Side-chain replacements in a nanobody against a DUF4242 domain-containing protein

The target is a DUF4242 domain-containing protein from a Chloroflexota bacterium, with the sequence: MPMFLDHHKIVPPPAMVEESRKAIKAGAKSPQGVKGVNGFYSSTESWCLTEAPNAKAVHDYHDAMGIKMGPGDVTEVKSIV

The starting nanobody, numbered sequentially along its chain, is: QVQLVESGGGLVQPGGSLRLSCAASGSIFSKSIMGWYRQAPGKQRELVAHILPTGRTNYADSVKGRFTISRDNAKNTVYLQMNSLKPEDTAVYYCNEIDAEYAPFAIFGGDAFGSWGQGTQVTVSS

The two are predicted to dock like this:
Amino acid sequence: MPMFLDHHKIVPPPAMVEESRKAIKAGAKSPQGVKGVNGFYSSTESWCLTEAPNAKAVHDYHDAMGIKMGPGDVTEVKSIV
Amino acid sequence: QVQLVESGGGLVQPGGSLRLSCAASGSIFSKSIMGWYRQAPGKQRELVAHILPTGRTNYADSVKGRFTISRDNAKNTVYLQMNSLKPEDTAVYYCNEIDAEYAPFAIFGGDAFGSWGQGTQVTVSS
Repeated sequence: MPMFLDHHKIVPPPAMVEESRKAIKAGAKSPQGVKGVNGFYSSTESWCLTEAPNAKAVHDYHDAMGIKMGPGDVTEVKSIV
Repeated sequence: QVQLVESGGGLVQPGGSLRLSCAASGSIFSKSIMGWYRQAPGKQRELVAHILPTGRTNYADSVKGRFTISRDNAKNTVYLQMNSLKPEDTAVYYCNEIDAEYAPFAIFGGDAFGSWGQGTQVTVSS
């Protein structure tokens, strides 16, 4: 299944990091079929790595949550590991 | 410090209707994504509906056309009108609140983020 990296200019609070870790290990999927693989954050920004059927599913998730994403904000990627 | 209290559950016959309410406190309700989830015994919790701060709605396919989510910002309350109820709708229904600013992180787990109520039981049986 393809993987996608999306970028946001927000940082998750520690409680969200912990809950995200649990959800990723559980293999939770959104209604659009988007499954979290990993997340990354700096002091100012964050990135979500997901598996999804296609980029449209990732965009549809963000649209359903009211998050505006431009065409370049979701990038299909491959993981070295 | 966000508190969510669900009400309106009960026992109803197939084809019947119920209206669930969720009163919120301790949040800026007008900036929140409000949602209803449900969990039947032995099943994972699933999204039923959510409503954005803009008023835009989204529904699970299984309830589309039968359920309506709405919000009243003056009363800090979200509603779920449930019509044409089926035995398959039997579940505990949970209210959920997410600060829209942190919505991107909900992608990792549908019920991992935000605040949750204690739930209200809906039972549909003949």

All structures and binding effects described here are computed, and none is measured.

The predicted affinity conferred by Y102F+P104S about equals that of the starting design, which remains the baseline. In CDR3, F102 keeps the tyrosine's contacts with target P13 and M16, suggesting that the hydroxyl is dispensable. S104 still meets target H8 but loses the proline's contacts with I10 and I67, while binder F105 gains one with target C48.

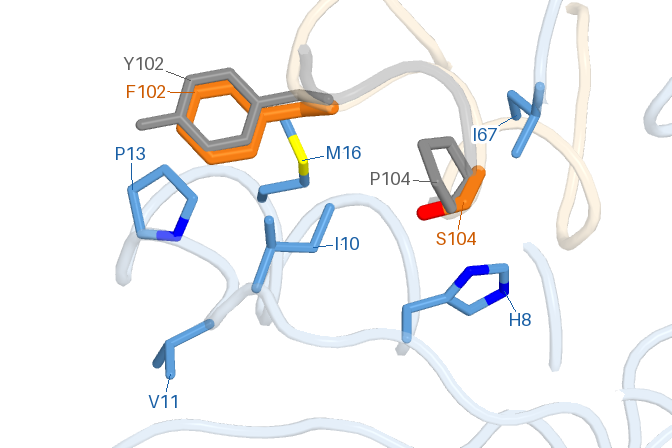
Y102F+P104S with target H8, I10, P13, M16 and I67, showing old side chains in gray, new ones in orange and target residues in blue. Throughout, dashed lines are the polar contacts of just the one model drawn; the discussion ignores those that don't recur across predictions.

It seems from the model that Y102D+F105Y, placed in the baseline, is unfavorable to binding. The mutant cannot be positioned reliably on the target. In the baseline, Y102 lies against target P13 and M16, and F105 against I10, V11, P12, M16 and S46. A carboxylate or an added hydroxyl may suit this largely nonpolar surface poorly, but their effects cannot be separated.

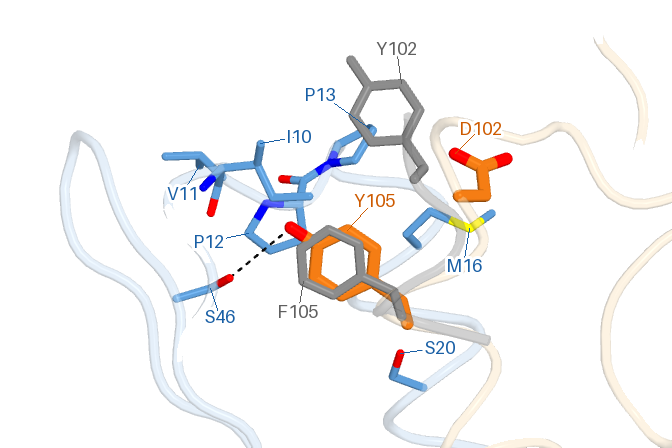
Y102D+F105Y near target I10, V11, P12, P13, M16 and S46.

If L52S+F113H is made, binding is predicted to be far poorer. Each original side chain covers a target methionine: L52 in CDR2 meets M65, and F113 in CDR3 meets M16. Both replacements are more polar and could give up hydrophobic contact, although no dependable pose is available to show which matters.

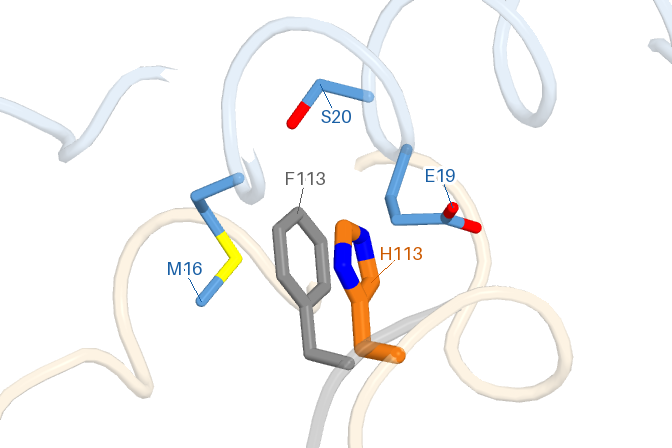
F113H beside target M16, E19 and S20.

L52F+F113W gives, in the model, greatly impaired binding. The same two binder positions remain hydrophobic but grow larger, and the placement of the nanobody is again uncertain. Greasy character alone is apparently insufficient next to target M65 and M16, and the shape of at least one side chain may count as well.

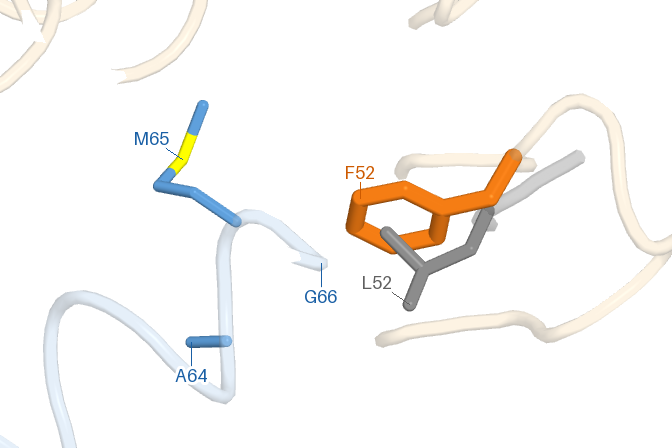
L52F beside target A64, M65 and G66.

In the Y102R+F113Y mutant, the predicted interaction is greatly weakened. Both original binder rings touch target M16, and Y102 also reaches P13. Arginine brings a charge to this nonpolar patch and tyrosine adds a hydroxyl. Either could disturb it, but the modelled complex is too uncertain to tell.

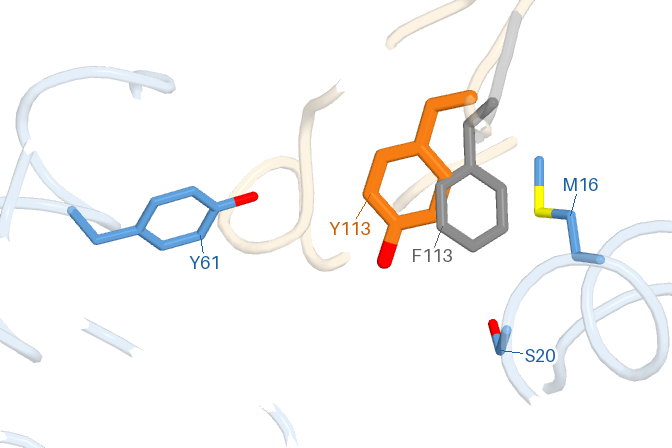
F113Y, laid onto the baseline pose, with target M16, S20 and Y61.

Under F108G+G109L, the computed affinity moves sharply downward, and no well-defined complex emerges. Binder F108 normally spans target helix residues S20 and I24 and strand residues G36, N38, G39 and C48, whereas G109 only grazes A23 and A28. Removing the ring plausibly empties the space between helix and sheet, though the added leucine may also contribute.

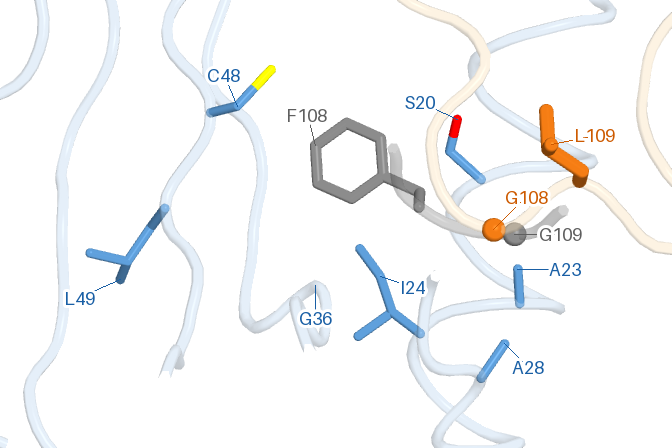
F108G+G109L, laid onto the baseline pose, with target S20, A23, I24, A28, G36 and C48.

The predicted affinity conferred by A106F trails that of the baseline. The binder's alanine makes only slight contact with target Y61 and M65, and the phenylalanine mutant has no trustworthy pose. A lightly touching residue need not mark an empty pocket, and this part of CDR3 may lack room for a ring.

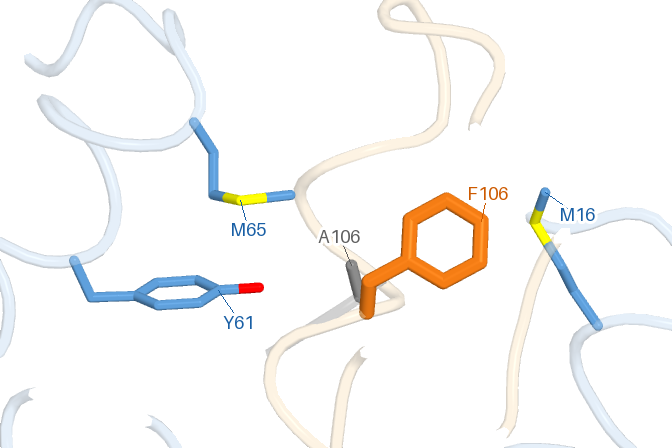
A106F near target M16, Y61 and M65.

I107K appears in the model to be favorable to binding, and it becomes the baseline. The isoleucine lies against target V34, C48, T50 and Y61, with a backbone hydrogen bond to Y61. Lysine keeps all of these except the V34 contact, and adds a salt bridge to target D6 plus packing and a hydrogen bond with H62. Its methylene chain probably stands in for the hydrophobic side chain while its amine reaches polar partners that isoleucine cannot use.

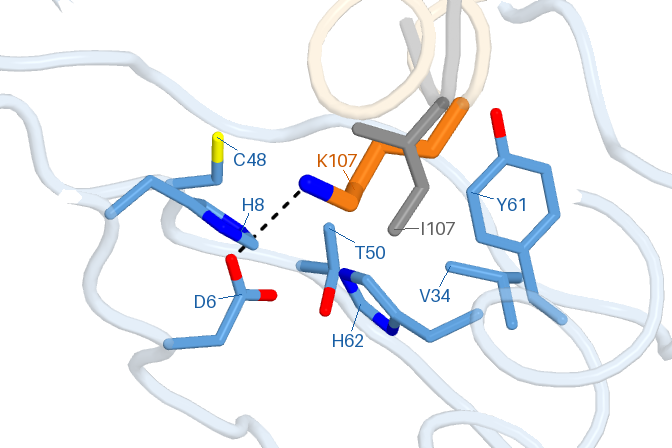
I107K among target D6, V34, C48, T50, Y61 and H62.

If F108L is made, predicted binding is comparable, and the baseline is unchanged. Leucine retains target C48 but gives up the ring's contacts with S20, I24, G36 and N38. Elsewhere, binder K107 gains contact with target V34, and binder H50 loses its packing and hydrogen bond with target A64. Despite these losses, an aromatic ring does not seem essential at position 108.

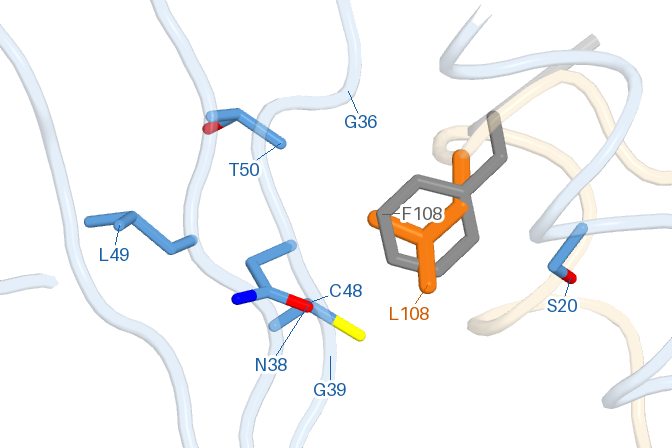
F108L with target S20, G36, N38, G39 and C48.

The model's result for F113S is essentially unaltered binding, and the replacement is not kept. The phenylalanine rests against target M16 and E19, whereas serine has no persistent partner. Binder D111 now touches target E19, bringing like charges together. The ring appears dispensable in this baseline, although the contacts do not explain why its loss costs so little.

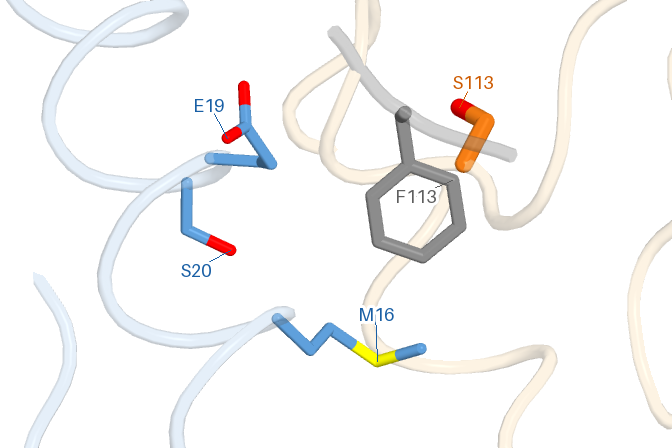
F113S near target M16, E19 and S20.

In the K107N+F108V mutant, the modelled interaction is much weaker. N107 keeps its contact and backbone hydrogen bond with target Y61, but trades the D6 salt bridge for a hydrogen bond and loses C48, T50 and H62. V108 touches target I24, G36 and C48 but no longer S20 or N38. Shortening both neighbors, with the loss of a charge, probably leaves the target's sheet less well engaged.

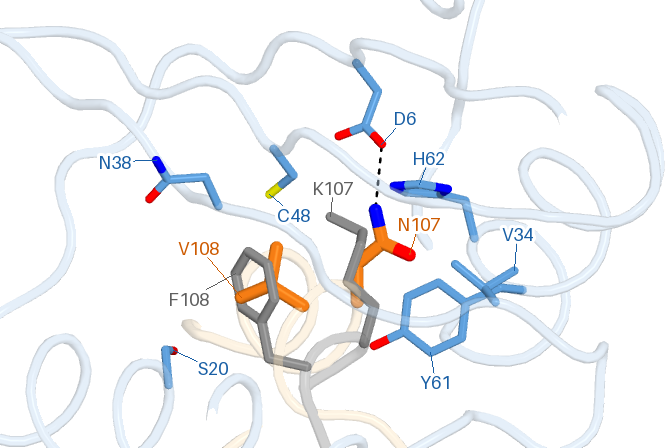
K107N+F108V with target D6, S20, V34, N38, C48, Y61 and H62.

Under A112H, the predicted affinity hardly moves, and the baseline stands. The binder's alanine just brushes target E19, while histidine reaches A23 and A26. These added contacts bring no evident benefit, perhaps because they lie at the edge of the interface.

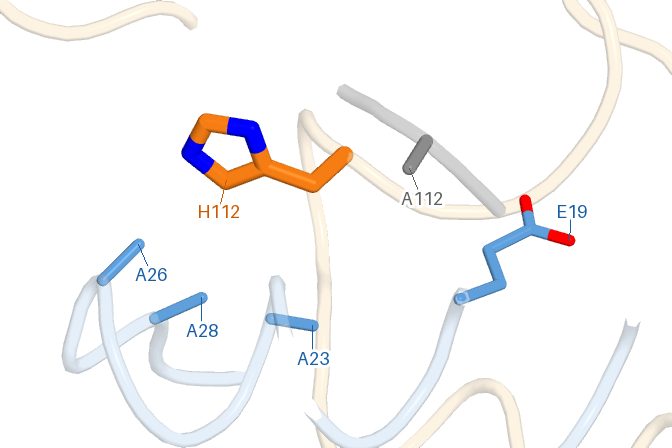
A112H near target E19, A23, A26 and A28.

The predicted affinity conferred by A106G exceeds that of the baseline, and the replacement is carried forward with I107K. Alanine lightly touches target Y61 and M65, and glycine only Y61, so added contact does not explain the gain. Glycine may relieve crowding or allow a more suitable backbone turn in CDR3, either of which would fit the poorer result with phenylalanine.

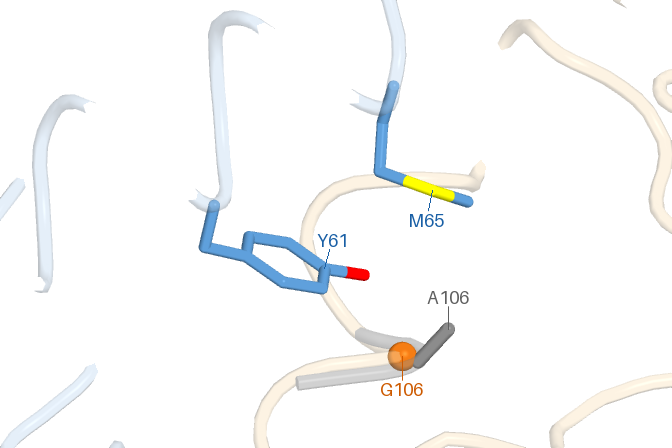
A106G beside target Y61 and M65.

P104T+F108L appears, by prediction, strongly unfavorable to binding, with no reliable placement on the target. In the baseline, P104 meets target H8 and I67, and F108 spans helix and sheet. F108L alone is tolerated in an earlier baseline, which casts suspicion on threonine or on the combination. Since serine at 104 is also tolerated alongside Y102F, a strict need for proline does not follow.

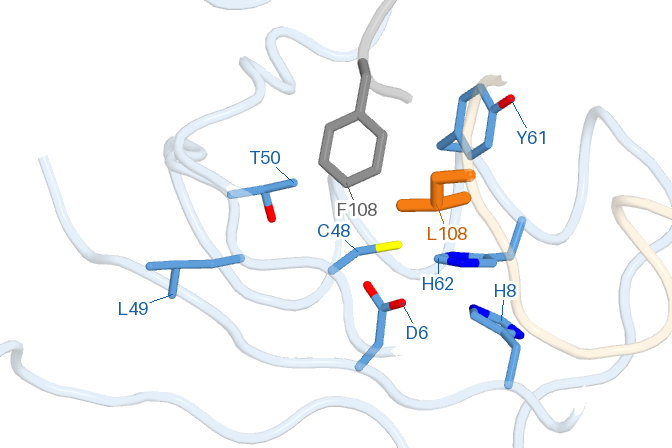
F108L, laid onto the baseline pose, with target D6, H8, C48, T50, Y61 and H62.

If I98S is made, binding is expected to be far poorer. Binder I98, near the base of CDR3, has only a marginal contact with target M65, which scarcely accounts for so large an effect. The mutant's pose is unresolved. One possibility is that the isoleucine supports the loop's conformation in a way that a small polar residue cannot.

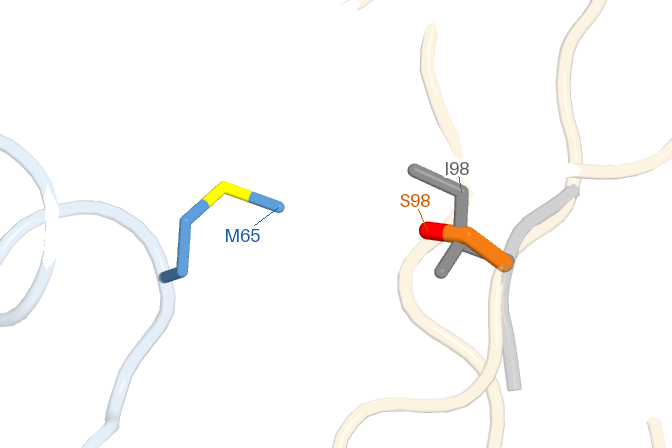
I98S, laid onto the baseline pose, near target M65.

For F113Q, the model gives severely impaired binding and no settled pose. The replacement removes the ring that meets target M16 and E19, but so does serine, which is tolerated in the baseline preceding A106G. The difference may lie in glutamine itself or in the altered loop, and the contacts do not decide between them.

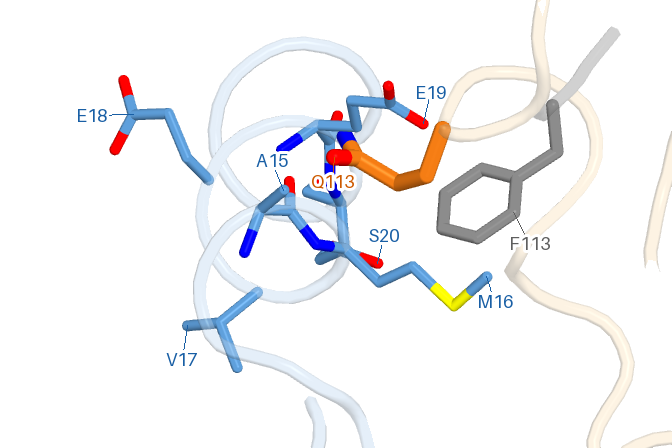
F113Q, laid onto the baseline pose, near target M16, E19 and S20.

In the F108L+D111P mutant, the predicted interaction is strengthened, and both replacements enter the baseline. L108 keeps target I24, N38 and C48 while releasing S20, G36 and G39. D111 has no stable partner, and P111 only skims target A28 and K29. Binder K107 exchanges its backbone hydrogen bond to target Y61 for one with the backbone of G36. Proline may stiffen the loop, and it removes a negative charge, but it is not tested alone and the gain belongs to the pair.

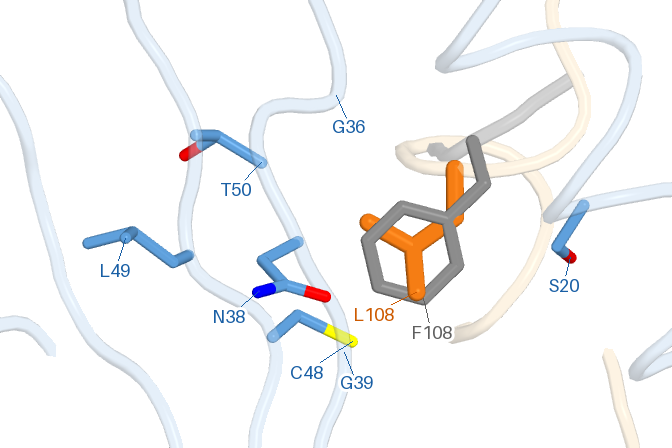
F108L with target S20, G36, N38, G39 and C48.

Under H50L+L52R, the computed affinity falls steeply. In CDR2, L50 touches target A64 and M65 but cannot make the histidine's hydrogen bond to the A64 backbone. R52 keeps M65 and adds G66. Binder R56 loses its packing and backbone-directed hydrogen bond with target D63, and L108 loses target N38. The new contacts apparently fail to make up for the lost hydrogen bonds at the end of this target helix.

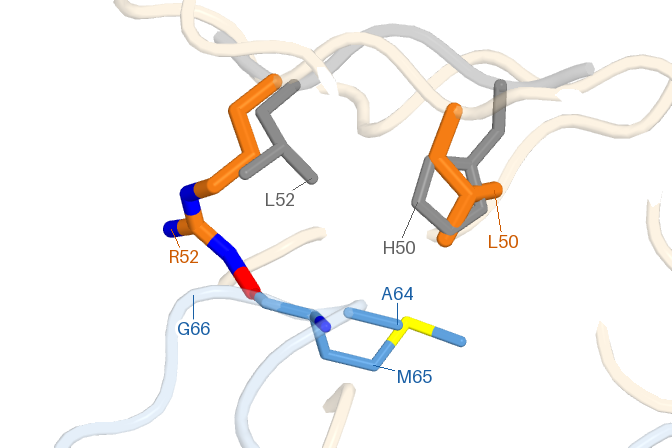
H50L+L52R beside target A64, M65 and G66.

The predicted affinity conferred by G109V+A112N exceeds that of the baseline, and both replacements are kept. G109 only grazes target S20 and A23, whereas valine sits against S20. Neither alanine nor asparagine at 112 holds a consistent target contact, and binder I98 now settles against target M65. Closer packing is a plausible cause, although neither replacement is isolated.

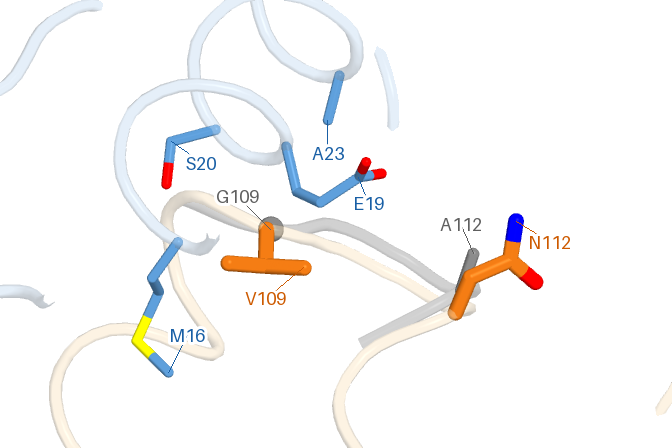
G109V+A112N near target M16, E19, S20 and A23.

The best design overall carries A106G+I107K+F108L+G109V+D111P+A112N. It is predicted to bind far better than the starting nanobody, with a confidently modelled interface.

Its sequence is: QVQLVESGGGLVQPGGSLRLSCAASGSIFSKSIMGWYRQAPGKQRELVAHILPTGRTNYADSVKGRFTISRDNAKNTVYLQMNSLKPEDTAVYYCNEIDAEYAPFGKLVGPNFGSWGQGTQVTVSS

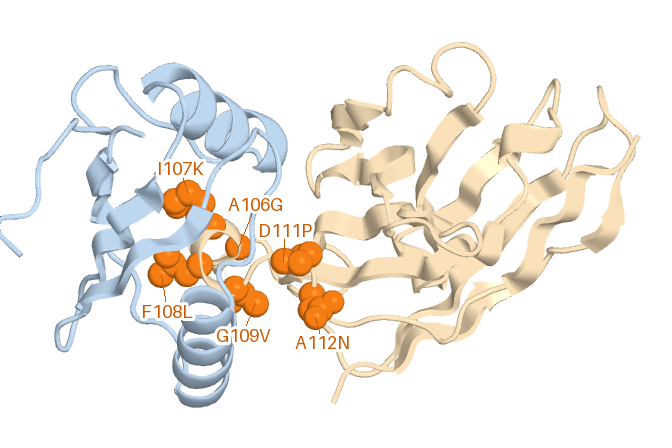
The final complex, with the target in pale blue, the binder in pale orange and the side chains that differ from the start as orange spheres.

The predictions favor a binder that covers the target's nonpolar patches with CDR3 and reaches one acidic residue among them. Lysine suits position 107, where it lies along target V34, C48, T50 and Y61, forms a salt bridge with D6 and hydrogen-bonds to H62. Glycine is preferred at 106, and in the final model the backbones of both residues hydrogen-bond to target S30. Position 108 accepts leucine or phenylalanine against target I24, N38 and C48. V109, P111 and N112 are supported only as members of pairs.

The favored designs also keep aromatic rings at 102 and 105 over the target surface around I10, P13 and M16, and I33, L52 and I98 against target M65. In CDR2, H50 and N58 hydrogen-bond to the backbone of target A64, and R56 pairs with D63. The predictions argue against a large ring at 106, serine at 98 and glutamine at 113, where phenylalanine is the safer choice. With less certainty, because the evidence comes from paired replacements, they also disfavor a charge at 102, very short side chains at 107 and 108, and changes to H50 and L52.